# Designing a minibinder for a Cryptosporangium YciI family protein

The target is a YciI family protein from Cryptosporangium, and the sequence used here may be just one domain of it.

Target sequence: MIYAYNLLSPRPSFVTDMTDDEKAAMAAHTEYWKGLLADGVAVCFGAVLDPAGPYGLAVVEADDQAHIEQIAANDPAVRSGMTAKFHPMPGGFVRPVPAATR

Starting binder, 81 residues: SNLPASGLTLEELLAKIADVAARKGSDEERKKVLYLAHEHLVFYQERGDKEKYSRVLVALVENFGEQALFDMNDAAKAANQ

The predicted pose of the binder on its target:
Amino acid sequence: MIYAYNLLSPRPSFVTDMTDDEKAAMAAHTEYWKGLLADGVAVCFGAVLDPAGPYGLAVVEADDQAHIEQIAANDPAVRSGMTAKFHPMPGGFVRPVPAATR
Amino acid sequence: SNLPASGLTLEELLAKIADVAARKGSDEERKKVLYLAHEHLVFYQERGDKEKYSRVLVALVENFGEQALFDMNDAAKAANQ
Repeated sequence: MIYAYNLLSPRPSFVTDMTDDEKAAMAAHTEYWKGLLADGVAVCFGAVLDPAGPYGLAVVEADDQAHIEQIAANDPAVRSGMTAKFHPMPGGFVRPVPAATR
Repeated sequence: SNLPASGLTLEELLAKIADVAARKGSDEERKKVLYLAHEHLVFYQERGDKEKYSRVLVALVENFGEQALFDMNDAAKAANQ
């Protein structure tokens, strides 16, 4: 099942006033999702630079609800107290892996 | 005033970011431009200028990657020491 996964900013000023702990949590969050990308669990991830306020986005191929819940619970940003939301995309499409990269 | 403390316009800041990135400038040059970007982001956010705020963020990430957003907070903290 494909899921849309959003990591919410804790406040509008977050990008300019991260604490040392928040910065460490975001660095760990990035490494966590790089790992999920390498495992083929994440289709893509990154920061969405929305003018109304930046937020995290990942597109995830999880087995079921329990799997996406576990992915969220293990996210270092969530463990540090940030909020993640995720929703199913049952009609979603994922591009095939490009053959040229092999 | 109508400009951040740096005295730079948005376009002057964006040009500095692009120039430092294109020249593969030193860590010190990068930290300096990250500090200026931080001042602009605070200034535009305080005034509700979402378009200029977004343009600075996009320029930082396009030129230096997402790591620039974290390093920018370090550069701002160091300059205030």

The site on the target has two parts. One runs through loop and helix from Pro12 to Ala27 and includes the charged Asp20 and Lys23. The other is a strand at Gly46 and Ala47, followed by a loop carrying Leu49, Asp50, Pro51 and Pro54. The starting binder meets the site with helices 2, 3 and 4.

All structures and binding outcomes here are computed predictions, not measurements. Each trial changes the best binder so far, called the parent sequence, and is compared with it.

## Trial 1: Leu41→Val and Asn73→Leu

What happens with valine at 41 in helix 2 and leucine at 73 in helix 4?

Prediction: The pair is predicted to impair binding and is dropped. In the parent sequence, both residues touch target Thr16, and binder Asn73 hydrogen-bonds to the target backbone at Val15, Asp17 and Met18. A leucine side chain cannot make those bonds, a plausible cost, but the variant has no reliable bound structure to inspect.

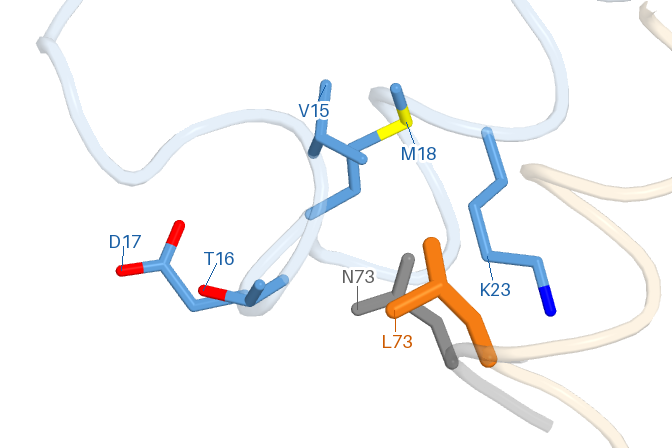
Asn73→Leu (old side chain gray, new orange) with target Val15, Thr16, Asp17 and Met18 (blue). Each close-up shows one of several predicted models, with close polar atoms joined by dashes; the description keeps to bonds found in a majority of the models.

## Trial 2: Leu57→Ser and Lys77→Phe

How does the binder respond to serine at 57 in helix 3 and phenylalanine at 77 in helix 4?

Prediction: Binding is predicted to be impaired, so the parent sequence stays. Binder Leu57 only grazes target Val15, Leu49 and Pro54, while binder Lys77 forms a salt bridge with target Asp20. Phenylalanine has no charge to sustain that bridge, though the variant's placement is too uncertain to explain the result.

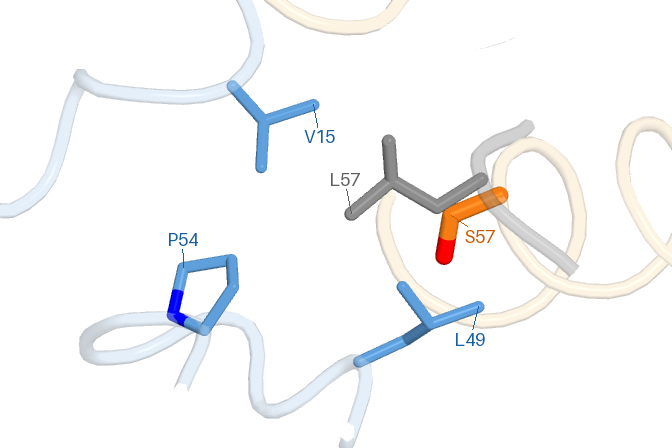
Leu57→Ser with target Val15, Leu49 and Pro54.

## Trial 3: Ser54→Gln and Phe70→Ile

What follows from a longer polar residue in helix 3 and a branched aliphatic one in helix 4?

Prediction: These changes are predicted to improve binding greatly, and both are carried forward. Binder Gln54 keeps serine's contact with target Pro51 and adds a hydrogen bond to the backbone of target Leu49. Binder Ile70 touches target Met18, Lys23 and Met26, as phenylalanine does, and also reaches Ala27.

Elsewhere, binder Tyr53 meets target Pro51, binder Glu66 settles against target Gly46 and Ala47, and binder Asp74 is no longer near the like-charged target Asp20. Glutamine's reach and isoleucine's compactness may together seat the binder more closely, but their contributions cannot be separated.

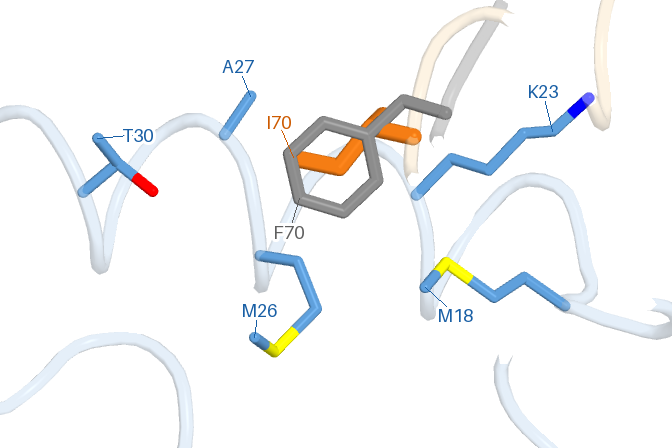
Phe70→Ile with target Met18, Lys23, Met26 and Ala27.

## Trial 4: Ile70→Val and Asn73→Leu

What if helix 4 carries the smaller valine at 70 and leucine at 73?

Prediction: This is predicted to impair binding severely, and neither change is kept. Binder Val70 retains target Lys23 but loses Met18, Met26 and Ala27. Binder Leu73 preserves asparagine's packing without its backbone hydrogen bonds, and the packing recently gained by binder Tyr53 and Glu66 disappears. Lost nonpolar contact and lost hydrogen bonding could both contribute.

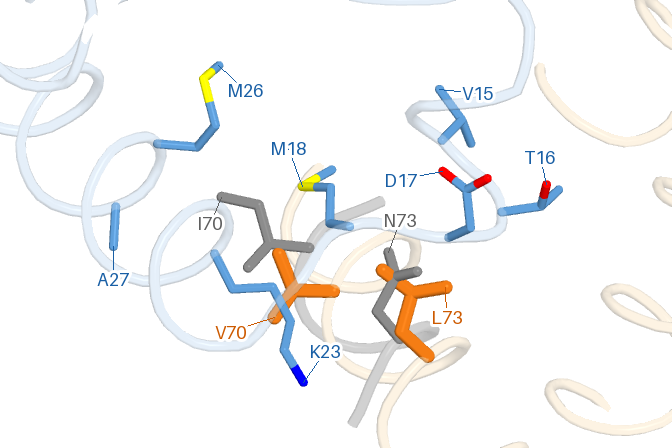
Ile70→Val and Asn73→Leu with target Val15 to Met18, Lys23, Met26 and Ala27.

## Trial 5: Asp74→Glu

Does lengthening an acidic side chain in helix 4 matter?

Prediction: The change is predicted to improve binding and joins the parent sequence. Binder Glu74 keeps the salt bridge with target Lys23 and now also packs against that residue. The extra methylene probably allows a better fit, enough to outweigh coming near the negative charge of target Asp20.

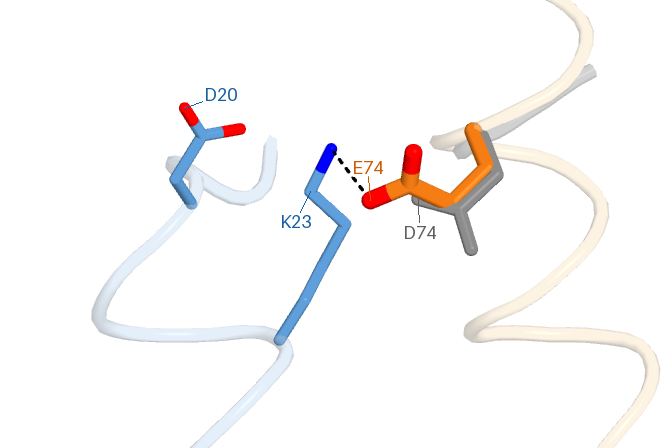
Asp74→Glu with target Asp20 and Lys23.

## Trial 6: Glu66→Tyr and Leu69→Met

What do an aromatic ring at 66 and a flexible methionine at 69 do in helix 4?

Prediction: They are predicted to leave binding about the same and are not adopted. Like glutamate, binder Tyr66 lies against target Gly46 and Ala47 and hydrogen-bonds to the latter's backbone. Binder Leu69 brushes target Val15, and methionine adds only faint contact with target Met18 and Leu49. Binder Val61 loses target Leu49.

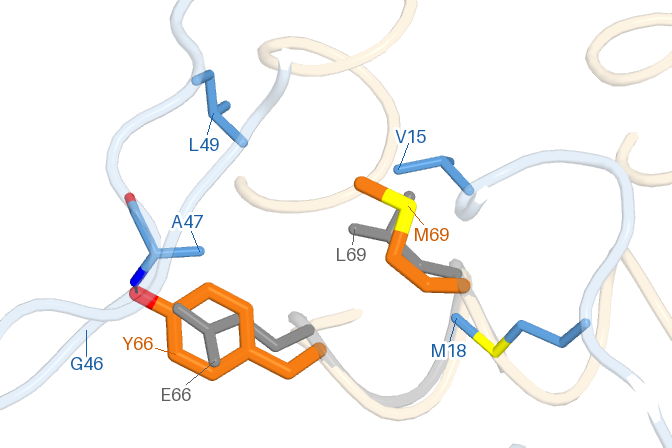
Glu66→Tyr and Leu69→Met with target Val15, Met18, Gly46, Ala47 and Leu49.

## Trial 7: Val58→Trp

How does a much larger side chain fare at 58 in helix 3?

Prediction: Predicted binding is essentially unchanged, so valine stays. Binder Val58 rests on target Leu49, whereas tryptophan hardly reaches it, and binder Tyr53 loses target Pro51. A larger residue does not necessarily make more contact.

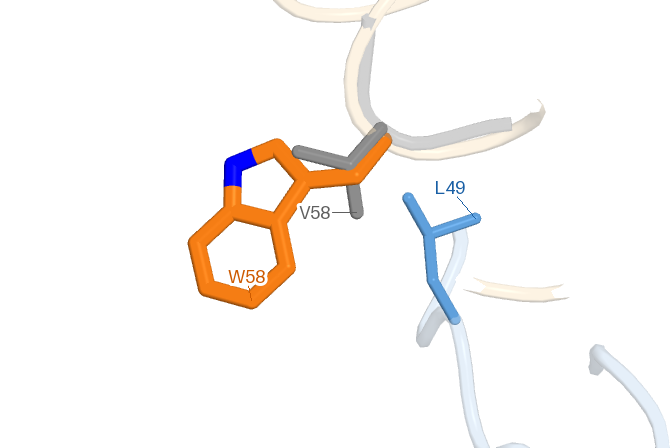
Val58→Trp with target Leu49.

## Trial 8: Gln54→Ile and Lys77→Arg

What happens when position 54 turns nonpolar and 77 takes a different positive residue?

Prediction: Together they are predicted to impair binding and are set aside. Binder Ile54 touches target Leu49, Asp50 and Pro51 but gives up the backbone hydrogen bond, while binder Tyr53 loses target Pro51. Binder Arg77, like lysine, pairs with target Asp20 near the positive Lys23. The missing hydrogen bond is the likelier cause, although this pair does not isolate it.

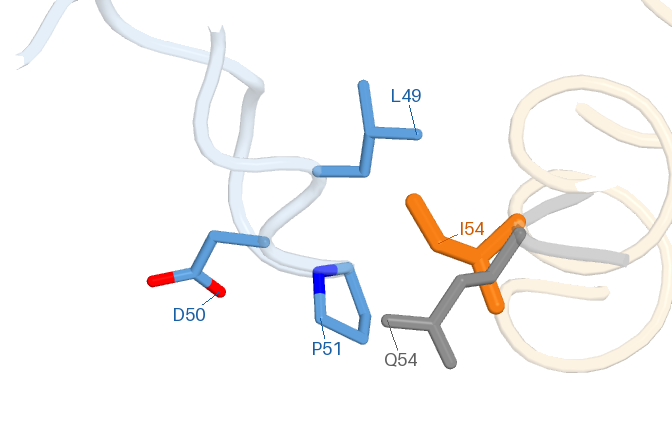
Gln54→Ile with target Leu49, Asp50 and Pro51.

## Trial 9: Glu66→Met and Ile70→Phe

What comes of putting methionine at 66 and returning phenylalanine to 70?

Prediction: A large impairment of binding is predicted, and the parent sequence stands. Binder Met66 still touches target Ala47 but loses the hydrogen bond there and the contact with target Gly46. Binder Phe70 keeps target Met26 and trades Lys23 and Ala27 for Met18. Binder Asn73 also loses its bond to target Met18, suggesting that helix 4 sits differently.

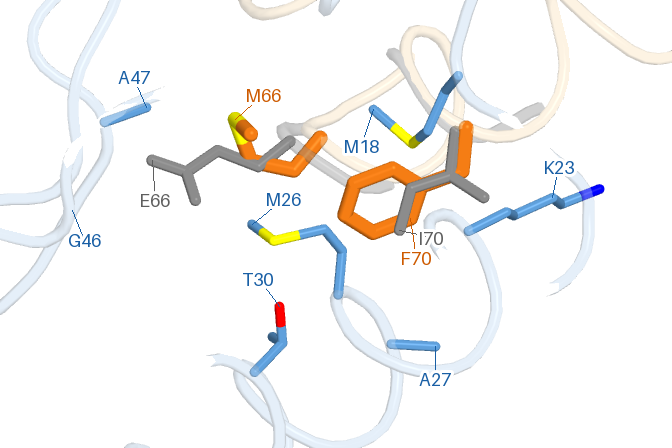
Glu66→Met and Ile70→Phe with target Met18, Lys23, Met26, Ala27, Gly46 and Ala47.

## Trial 10: Phe43→Tyr and Met72→Phe

What is the effect of an added hydroxyl in helix 2 and a new ring in helix 4?

Prediction: The combination is predicted to impair binding sharply and is discarded. Neither residue at binder position 43 makes lasting contact with the target. Binder Phe72 keeps methionine's contact with target Val15 and adds Thr16, so the contacts do not explain the decline.

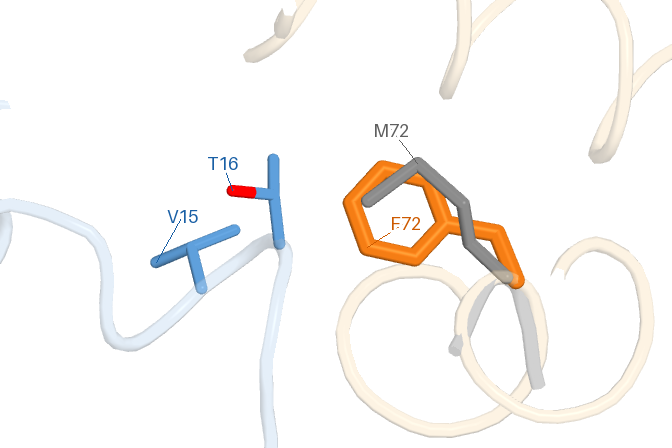
Met72→Phe with target Val15 and Thr16.

## Trial 11: Glu66→Tyr

What does tyrosine at 66 do by itself?

Prediction: Binding is predicted to hold about level, and glutamate remains. Both residues lie against target Gly46 and Ala47 and bond to the Ala47 backbone, though binder Val61 again loses target Leu49. A negative charge appears unnecessary at this position.

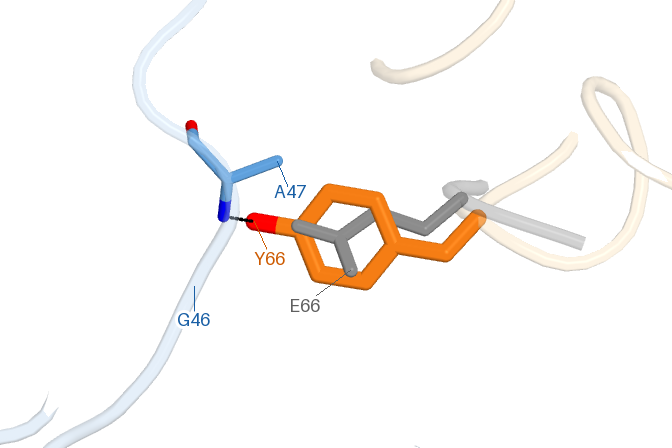
Glu66→Tyr with target Gly46 and Ala47.

## Trial 12: Val42→His and Asn73→Thr

How do histidine at 42 in helix 2 and the short, polar threonine at 73 fare?

Prediction: They are predicted to impair binding greatly, so neither is kept. Binder His42 loses valine's contact with target Thr16. Binder Thr73 touches target Thr16 and Asp17 but makes none of asparagine's backbone hydrogen bonds. Polarity may be insufficient without the amide's reach and geometry, although either change could be responsible.

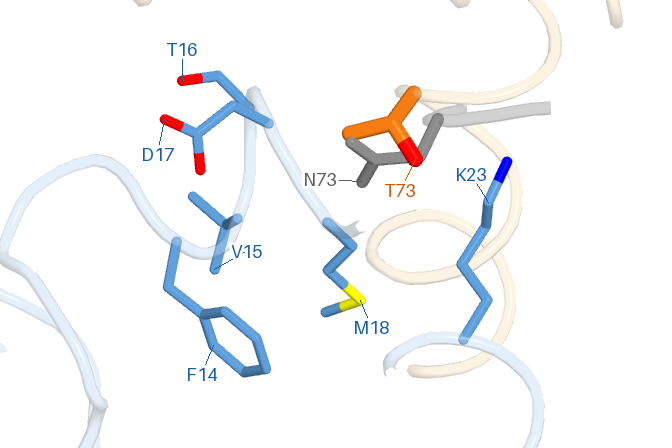
Asn73→Thr with target Phe14 to Met18 and Lys23.

## Trial 13: Leu57→Glu

What does a negative charge do at 57 in helix 3?

Prediction: Glutamate is predicted to impair binding severely and is rejected. In the current parent sequence, binder Leu57 rests on target Leu49, and glutamate does too. Binder Tyr53 loses target Pro51, while binder Gln45 gains a hydrogen bond to target Thr16 and binder Ile70 picks up target Met18. Those gains are probably outweighed by the cost of drawing a charge out of water onto a nonpolar surface.

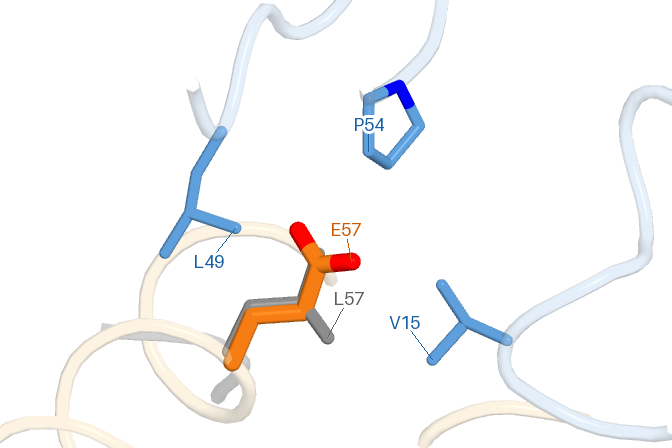
Leu57→Glu with target Val15, Leu49 and Pro54.

## Trial 14: Leu57→Lys

What about a positive charge in the same place?

Prediction: Lysine is also predicted to impair binding severely, so leucine stays. The variant cannot be placed reliably, leaving its contact with target Leu49 unknown. Since both charges fare badly, the position probably needs a nonpolar side chain.

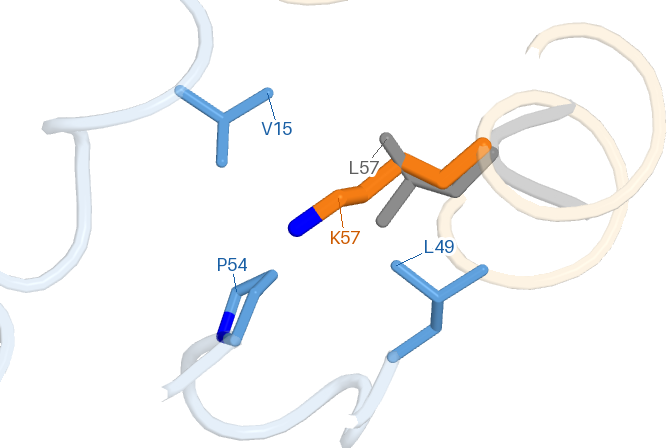
Leu57→Lys, laid onto the parent sequence's pose, with target Val15, Leu49 and Pro54.

## Trial 15: Leu10→Val and Val58→Glu

What results from a smaller residue in helix 1 and a negative charge at 58?

Prediction: The pair is predicted to improve binding, and both changes enter the parent sequence. Binder position 10 has no steady contact with the target before or after. Binder Glu58 touches target Leu49 just as valine does, while binder Lys50 and Tyr53 lose target Pro51. These contacts do not account for the gain, and neither change can be credited alone.

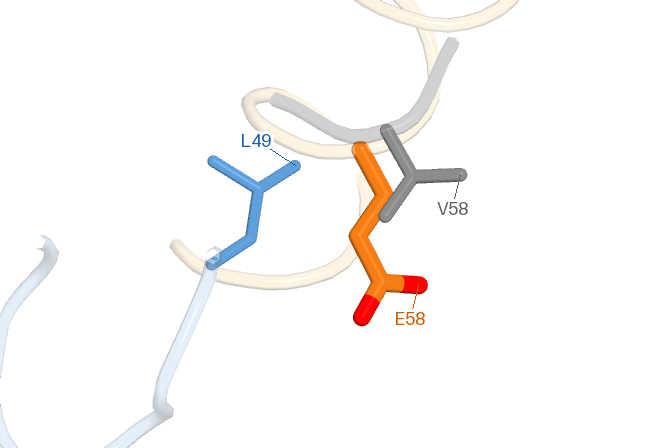
Val58→Glu with target Leu49.

## Trial 16: Gln54→Ile

How does isoleucine at 54 fare as the only change?

Prediction: It is predicted to impair binding, and glutamine is retained. Binder Ile54 again touches target Leu49, Asp50 and Pro51 without bonding to the Leu49 backbone. Binder Lys50 regains target Pro51, and binder Val61 loses target Leu49. With the change isolated, it seems that broader packing cannot replace glutamine's hydrogen bond.

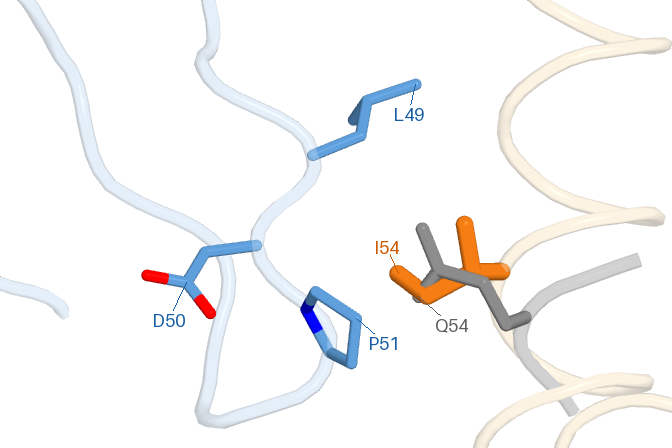
Gln54→Ile with target Leu49, Asp50 and Pro51.

## Trial 17: Ile70→Asp and Glu74→Asp

What happens with aspartate on two neighboring turns of helix 4?

Prediction: Binding is predicted to be greatly impaired, and both changes are dropped. No dependable bound structure emerges. Aspartate at 70 would put a charge where isoleucine meets target Lys23 and the nonpolar Met26 and Ala27, while aspartate at 74 reverses the favorable change of trial 5. Both may contribute.

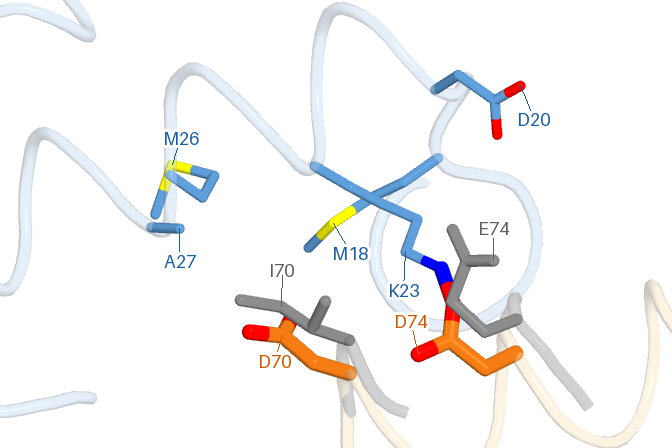
Ile70→Asp and Glu74→Asp with target Met18, Asp20, Lys23, Met26 and Ala27.

## Trial 18: Met72→Phe and Lys77→Ser

How does helix 4 respond to a ring at 72 and a small neutral residue at 77?

Prediction: These changes are predicted to impair binding heavily and are not kept. In the parent sequence, binder Met72 touches target Val15 and binder Lys77 pairs with target Asp20. Serine cannot form that salt bridge, and phenylalanine may fit less easily than flexible methionine, but the variant's position is too uncertain to confirm either idea.

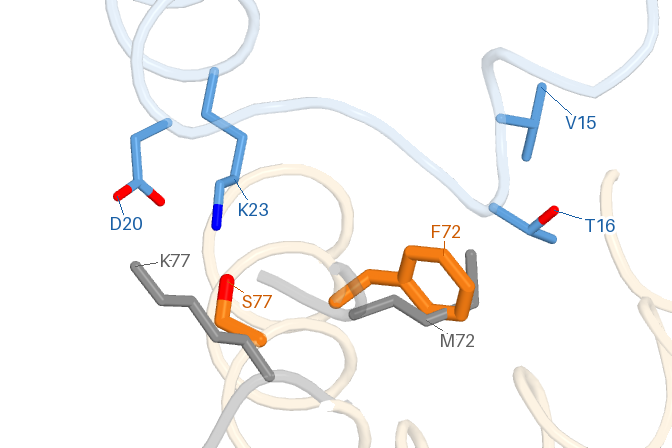
Met72→Phe and Lys77→Ser, laid onto the parent sequence's pose, with target Val15, Thr16, Asp20 and Lys23.

## The resulting design

The best design carries Leu10→Val, Ser54→Gln, Val58→Glu, Phe70→Ile and Asp74→Glu. It is predicted to bind far better than the starting binder, and its interface is modelled with confidence.

Final sequence: SNLPASGLTVEELLAKIADVAARKGSDEERKKVLYLAHEHLVFYQERGDKEKYQRVLEALVENFGEQALIDMNEAAKAANQ

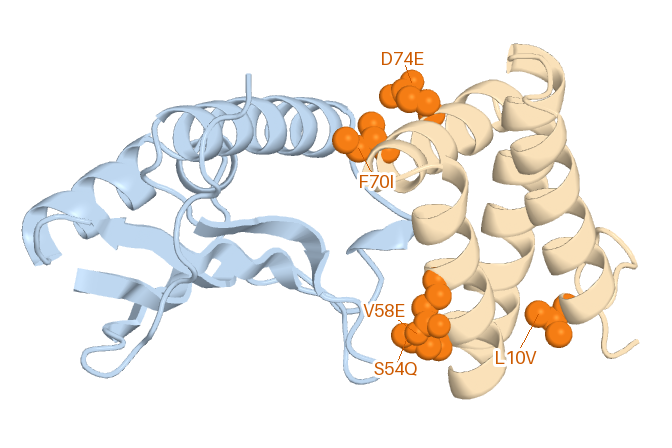
The whole final complex, with the target pale blue, the binder pale orange and side chains that differ from the start as orange spheres.

## What this target wants from a binder

The predictions favor side chains that hydrogen-bond to the target's backbone. Binder Asn73 reaches target Val15, Asp17 and Met18, and binder Gln54 reaches target Leu49. At binder position 66, glutamate and tyrosine serve about equally against target Ala47. Binder His38 and Gln45 bond to target Thr16 and Pro12 respectively, though neither is varied here.

Around these bonds, the predictions favor aliphatic packing: binder Ile70 against target Lys23, Met26 and Ala27, binder Leu57 and Val61 against target Leu49, binder Met72 against target Val15, and binder Leu41 and Val42 against target Thr16. They also favor matched charges, with binder Glu74 reaching target Lys23 and binder Lys77 pairing with target Asp20.

The clearest things to avoid in the binder are either charge at 57, even though neighboring 58 accepts glutamate, and trading the amide at 54 for isoleucine. On the less direct evidence of paired changes, the predictions also disfavor replacing Asn73, removing the positive charge at 77, placing phenylalanine at 72, and exchanging Ile70 for a smaller, aromatic or acidic residue.